Side-chain substitutions in a minibinder against a Hymenobacter carrier domain-containing protein

The starting design is a helical minibinder of 63 residues, modelled with its first and third helices against a carrier domain-containing protein from Hymenobacter. Every structure and binding outcome here is computed, and nothing has been measured.

Target sequence, possibly one domain of the protein: MLPIQQQVYSYLPIRSTFTTKLASSSRFSEDLGMDQTDFFELVIRLENLYHVRIPDIELEQVRTADQLISCLNDQVVGQRWGCSLLMA

Starting binder sequence: SESLRAKAERAFSFMFSLEAAGFSYDEIIRRLEEQIDQVTDPEDKPFLRHMVNIMKEKRAAAQ

Predicted complex (target, then binder):
């Protein structure tokens, strides 16, 4: 399985980019030209791949690939640590 | 009451179920277009049209 960062980059529509450096900090809508349908397709594919669900409140904050990667990392890590962290 | 995210999830789930059942791209497109005509909520239509475009692209690529 690819690292989460590489996996997210593989789904991005990097047609008009001059370099890959723009993808991580670029905003999905304003810089990458992704509409709401494109964004939800990206999110749903990633959620299915990693068997996680990003909470709506967190997803509403996501504007860039870096932010999405951070949310995915938190969900994947949280699932593992949620089982080993006790409720104390 | 139903969020745009939930509507997207429903549309993608429908498309994925048709692919898993082994329907051809032509049949999936036909069923998606029927679904577009049947839905009453205009917010459902863009997600279904997006699915149709995905299937048309896959069909063209598969030749």
């Amino acid at each position: 399985m690819l690292p989460i960062q590489q996996q997210v980059y593989s789904y991005l529509p990097i047609r008009s980019t001059f370099t890959t450096k723009l993808a991580s900090s670029s905003r999905f809508s304003e810089d990458l030209g992704m509409d709401q349908t494109d964004f939800f397709e990206l999110v749903i594919r990633l959620e299915n791949l990693y068997h996680v669900r990003i909470p709506d409140i967190e997803l509403e904050q996501v504007r860039t690939a870096d932010q999405l990667i951070s949310c995915l990392n938190d969900q994947v890590v949280g699932q593992r640590w949620g089982c080993s962290l006790l409720m104390a | 009451s139903e969020s745009l995210r939930a509507k997207a999830e429903r549309a993608f789930s429908f498309m994925f179920s048709l692919e898993a059942a082994g329907f051809s791209y032509d049949e999936i497109i036909r069923r998606l277009e029927e679904q577009i005509d049947q839905v009453t909520d205009p917010e459902d239509k863009p997600f279904l049209r997006h699915m149709v475009n995905i299937m048309k692209e896959k069909r063209a690529a598969a030749q």

On binder helix 1, Arg5 and Ala8 lie against target Phe40, while Glu9 and Phe12 meet target Ile44. Arg5 and Glu9 also form salt bridges. On binder helix 3, Phe47 and His50 rest on target Thr37. Each trial makes one substitution in the template, the best design so far, and is judged against it.

1. Problem: Consider Phe12 to Tyr in helix 1. Does it raise, lower, or preserve predicted binding? Solution: It lowers it. Phe12 sits against target Glu41 and Ile44, whereas the tyrosine variant cannot be placed reliably. The added hydroxyl may be hard to accommodate in this template, which stays unchanged.

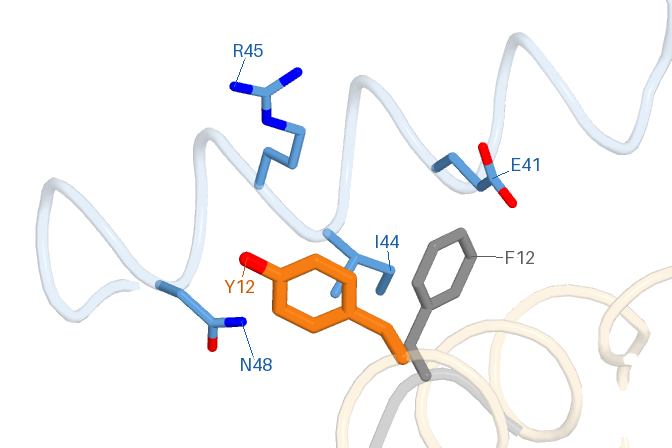
Phe12 to Tyr, with the old side chain in gray, the new one in orange, and target Glu41, Ile44, Arg45 and Asn48 in blue. Throughout, dashed lines are the polar contacts of just the one model drawn; the description keeps to bonds found in a majority of the models.

2. Problem: If we introduce His50 to Lys in helix 3, should we expect the binder to improve? Solution: No, expect no meaningful change. Both side chains touch target Thr37. Lysine trades a hydrogen bond to target Glu41 for packing and a salt bridge with target Asp38, apparently an even exchange. His50 stays.

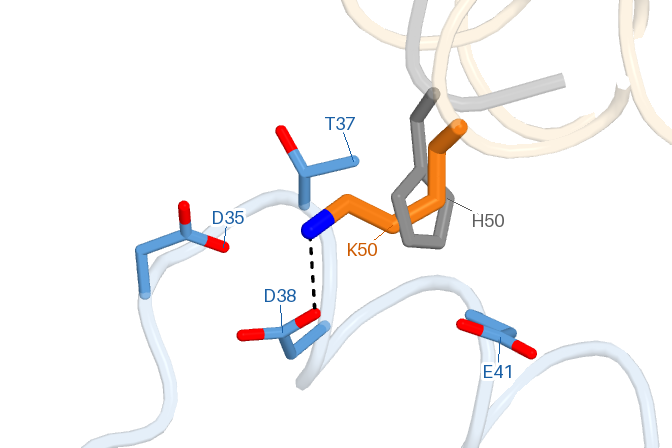
His50 to Lys, near target Asp35, Thr37, Asp38 and Glu41.

3. Problem: Does Arg5 to Asp in helix 1 leave the target bound more firmly? Solution: No, far less firmly, by prediction. Arg5 contacts target Phe40, Arg53 and Leu59, forms salt bridges with target Glu47 and Asp56, and hydrogen-bonds to the backbone of target Ile54. The variant has no dependable pose. Aspartate is probably too short for these contacts and may repel the two acids. Arg5 stays.

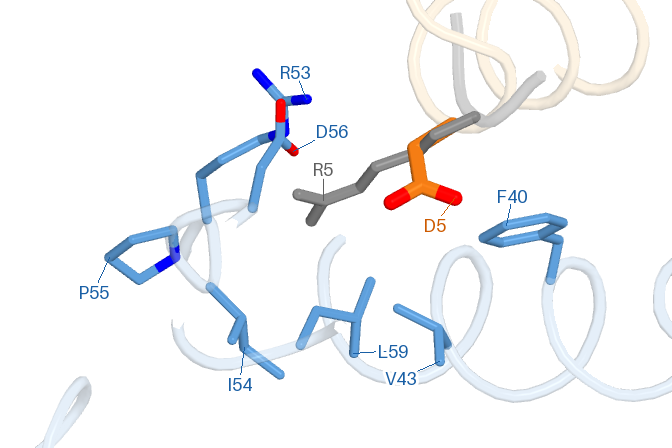
Arg5 to Asp, overlaid on the earlier design's pose, with target residues including Phe40, Arg53, Asp56 and Leu59.

4. Problem: Consider Pro46 to Ile in helix 3. Does predicted binding rise, fall, or hold? Solution: It rises. Either residue only grazes target Thr37, so direct contact does not explain the gain. Elsewhere, binder Leu4 now settles against target Gln36 and Phe40. Replacing proline, which lacks a backbone amide hydrogen, may steady the helix and adjust the fit. Ile46 enters the template.

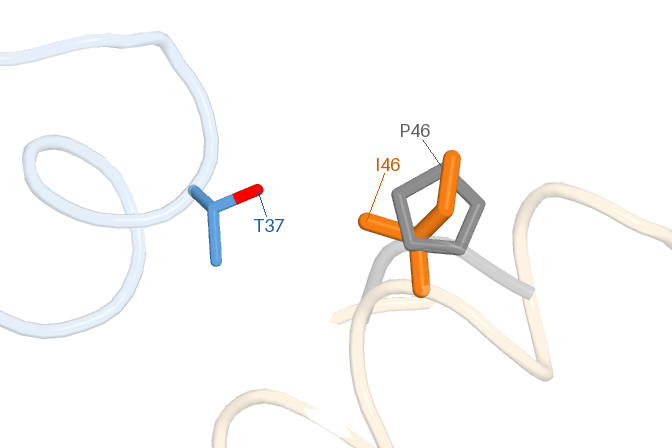
Pro46 to Ile, beside target Thr37.

5. Problem: Should we expect an improvement from Arg5 to Lys? Solution: No, expect a large decline. The positive charge remains, yet the variant cannot be positioned with confidence. Arginine's links to target Glu47, Asp56 and the Ile54 backbone probably depend on its broad guanidinium group, which can engage more partners than lysine's single amine. The template keeps Arg5.

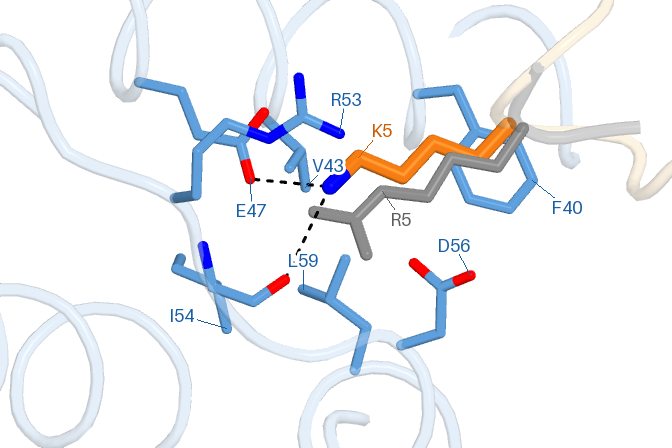
Arg5 to Lys, with target residues including Phe40, Glu47, Ile54 and Asp56.

6. Problem: Is the target held more firmly after Glu9 to Thr in helix 1? Solution: No, less firmly in the model. Glu9 lies against target Ile44 and pairs with target Arg53, despite the nearby negative charge of target Glu47. The short, branched threonine loses the salt bridge and only brushes Ile44. Poorer packing may contribute, as may threonine's weaker preference for helices. Glu9 stays.

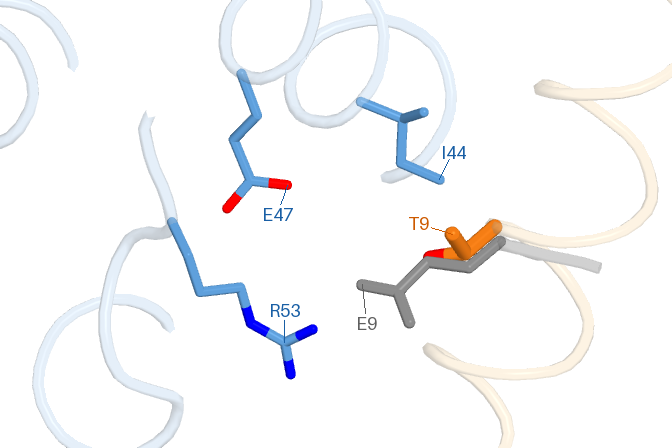
Glu9 to Thr, near target Ile44, Glu47 and Arg53.

7. Problem: Consider Leu4 to Lys in helix 1. What happens to predicted binding? Solution: It falls. Lysine keeps leucine's contacts with target Gln36 and Phe40 and adds a hydrogen bond to Gln36, so the contacts alone do not explain the loss. A nonpolar side chain may simply be the better neighbour for the aromatic ring. Leu4 stays.

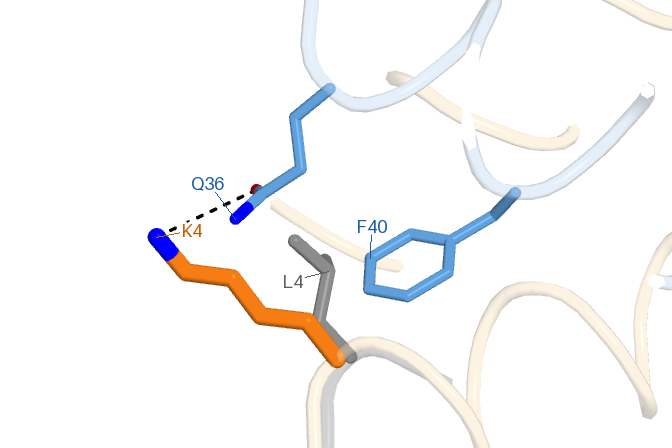
Leu4 to Lys, beside target Gln36 and Phe40.

8. Problem: If we introduce Phe12 to Tyr into the present template, should the binder improve? Solution: Yes, improvement is expected. The ring keeps target Ile44 but leaves Glu41 for Arg45 and Asn48, polar neighbours that may suit its hydroxyl. Binder Ile46 now sits against target Thr37, and binder Ile54 shifts from target Glu41 to Arg45. Only Ile46 distinguishes this variant from that of trial 1, so one substitution can reverse the effect of another. Tyr12 is carried forward.

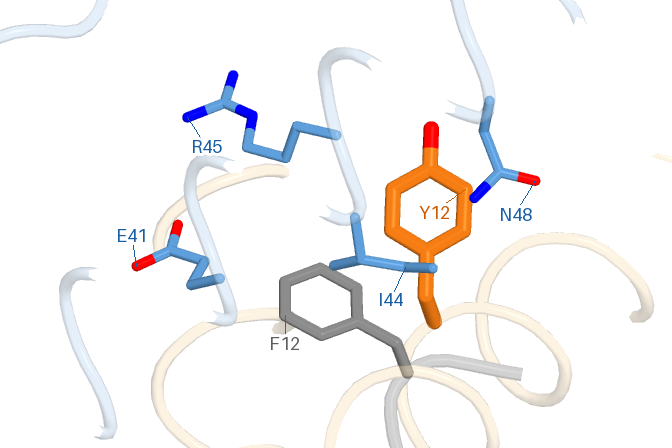
Phe12 to Tyr, near target Glu41, Ile44, Arg45 and Asn48.

9. Problem: Does His50 to Lys give a firmer hold on the target than the present template has? Solution: Yes, a firmer hold is predicted. His50 touches target Thr37 and Glu41 and hydrogen-bonds to the latter. Lysine keeps that packing and forms salt bridges with both target Asp38 and Glu41. In trial 2 it pairs with Asp38 alone, so reaching both acids plausibly makes the difference. Lys50 joins the template.

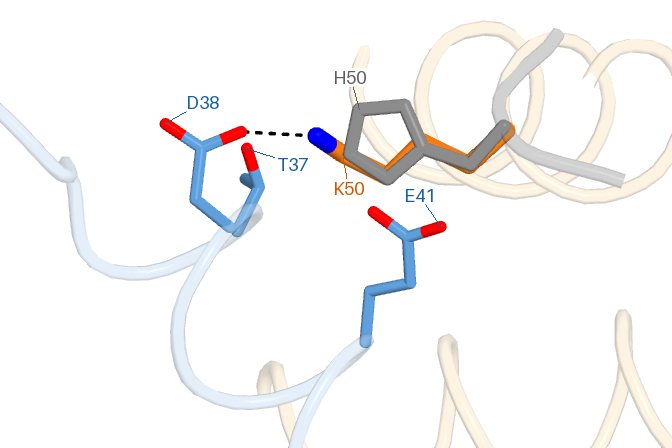
His50 to Lys, near target Thr37, Asp38 and Glu41.

10. Problem: Consider Met55 to Gln in helix 3. Does it raise, lower, or preserve computed binding? Solution: It preserves it. Neither residue makes lasting contact with the target, which probably explains why the added polarity matters little. The template keeps Met55.

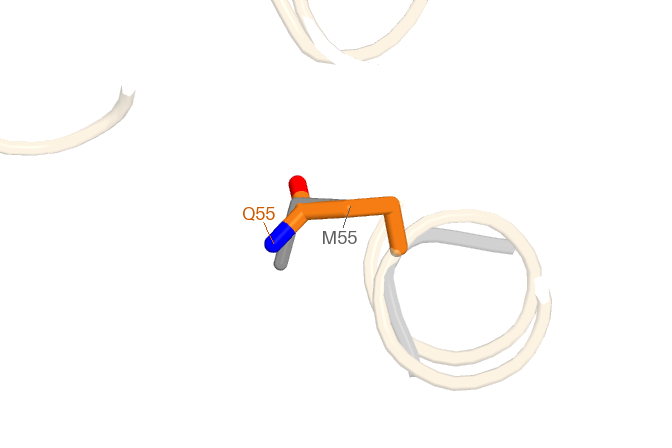
Met55 to Gln, with no target residue near enough to draw.

11. Problem: Would Glu9 to Asp be expected to improve the binder? Solution: No, expect little change. The shorter acid still rests on target Ile44, while losing both the attraction to target Arg53 and the repulsion from target Glu47, which may offset each other. Compared with threonine, this suggests that the packing matters more than the salt bridge. Glu9 stays.

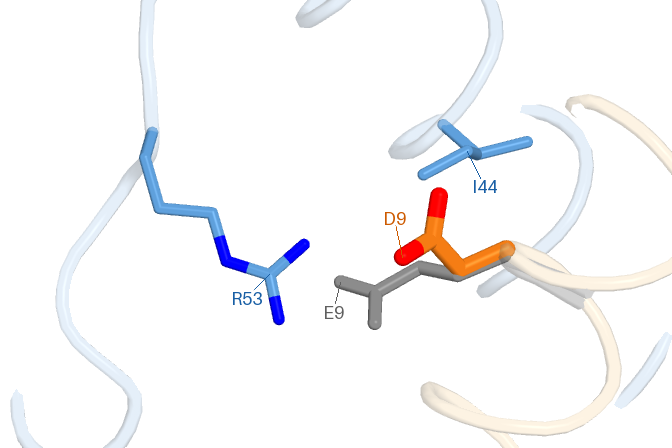
Glu9 to Asp, near target Ile44 and Arg53.

12. Problem: Is the target bound more firmly with Phe16 to Leu in helix 1? Solution: No, about as firmly in the model. Phenylalanine has no consistent target contact, and leucine only skims target Asn48. This peripheral position seems to accept either hydrophobic residue. Phe16 stays.

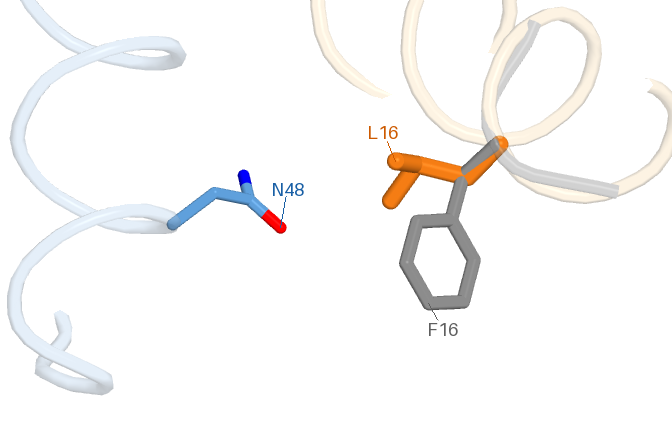
Phe16 to Leu, beside target Asn48.

13. Problem: Consider Asp44 to Thr in helix 3. Does predicted binding rise, fall, or hold? Solution: It holds. Neither side chain engages the target steadily, so the charge seems dispensable. Binder Leu4 gains a contact with target Thr37, without evident benefit. Asp44 stays.

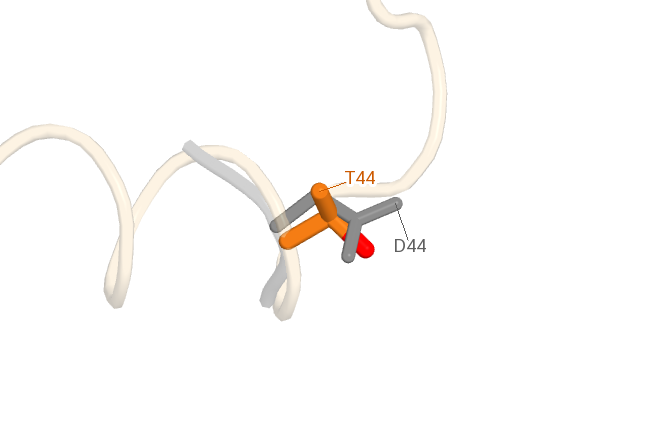
Asp44 to Thr, with no target residue close enough to show.

14. Problem: If we introduce Phe47 to Gln in helix 3, should we expect improvement? Solution: No, expect a steep decline. Phe47 nestles against target Thr37 and Phe40, and the variant has no reliable placement. A flexible, polar amide probably cannot replace the ring's broad hydrophobic surface. The template keeps Phe47.

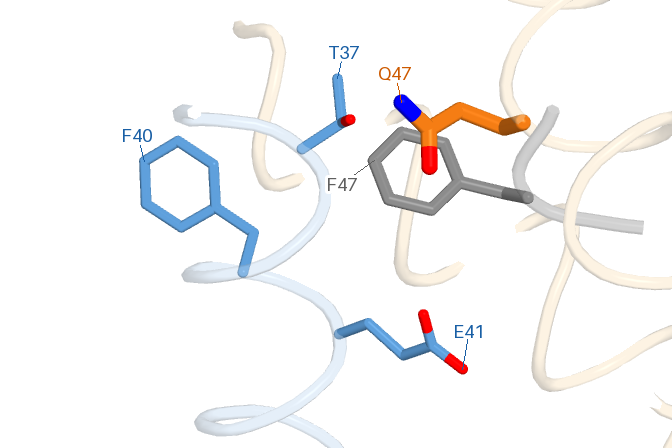
Phe47 to Gln, near target Thr37, Phe40 and Glu41.

15. Problem: Does Ile54 to Lys in binder helix 3 leave the target bound more firmly? Solution: No, much weaker binding is predicted. Both residues lie against target Arg45, but lysine brings a like charge close to it, and binder Glu57 loses its salt bridge to that arginine. Repulsion is the likely cause. New contacts from binder Leu4 to target Thr37 and binder Met51 to target Glu41 do not compensate. Ile54 stays.

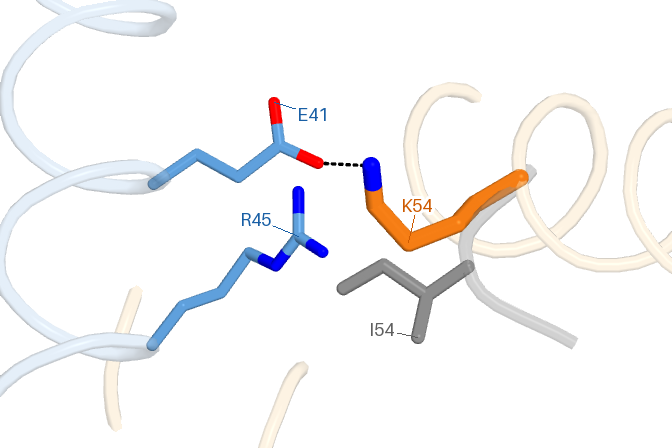
Binder Ile54 to Lys, near target Glu41 and Arg45.

16. Problem: Consider Ile28 to Ala in helix 2. How does modelled binding respond? Solution: It stays about level. Neither residue has a persistent target contact, so the smaller side chain apparently costs the interface little. The template keeps Ile28.

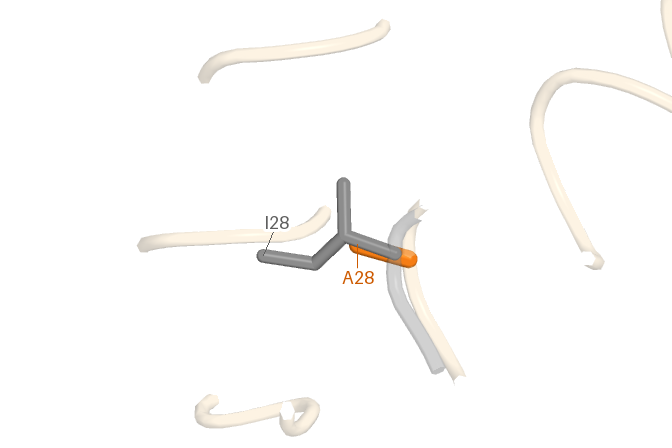
Ile28 to Ala, with no target residue in drawing range.

The best design overall comes from trial 9 and combines Pro46 to Ile, Phe12 to Tyr and His50 to Lys. It is predicted to bind far better than the starting design, and its interface is modelled with confidence.

Final binder sequence: SESLRAKAERAYSFMFSLEAAGFSYDEIIRRLEEQIDQVTDPEDKIFLRKMVNIMKEKRAAAQ

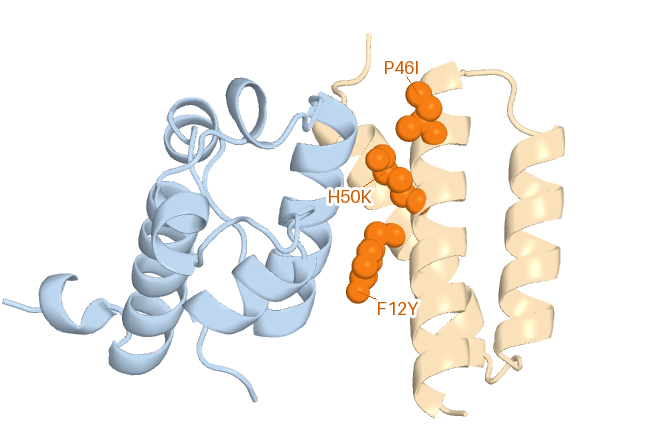
The final complex, with the target in pale blue, the binder in pale orange, and side chains that differ from the start as orange spheres.

Against this target, the predictions favor hydrophobic packing bordered by matched charges. On binder helix 1, they favor nonpolar Leu4 against target Phe40, arginine specifically at position 5 for target Glu47 and Asp56, and Glu or Asp at position 9 against target Ile44. Binder Tyr12 is preferred once Ile46 is present. On binder helix 3, they favor Ile46 and aromatic Phe47 over target Thr37, with the ring also meeting target Phe40, and Lys50 where it reaches both target Asp38 and Glu41. Target Arg45 is well matched by the binder's uncharged Ile54 and acidic Glu57.

The predictions argue against lysine at binder positions 4 and 54, lysine or aspartate at 5, threonine at 9, and glutamine in place of the ring at 47.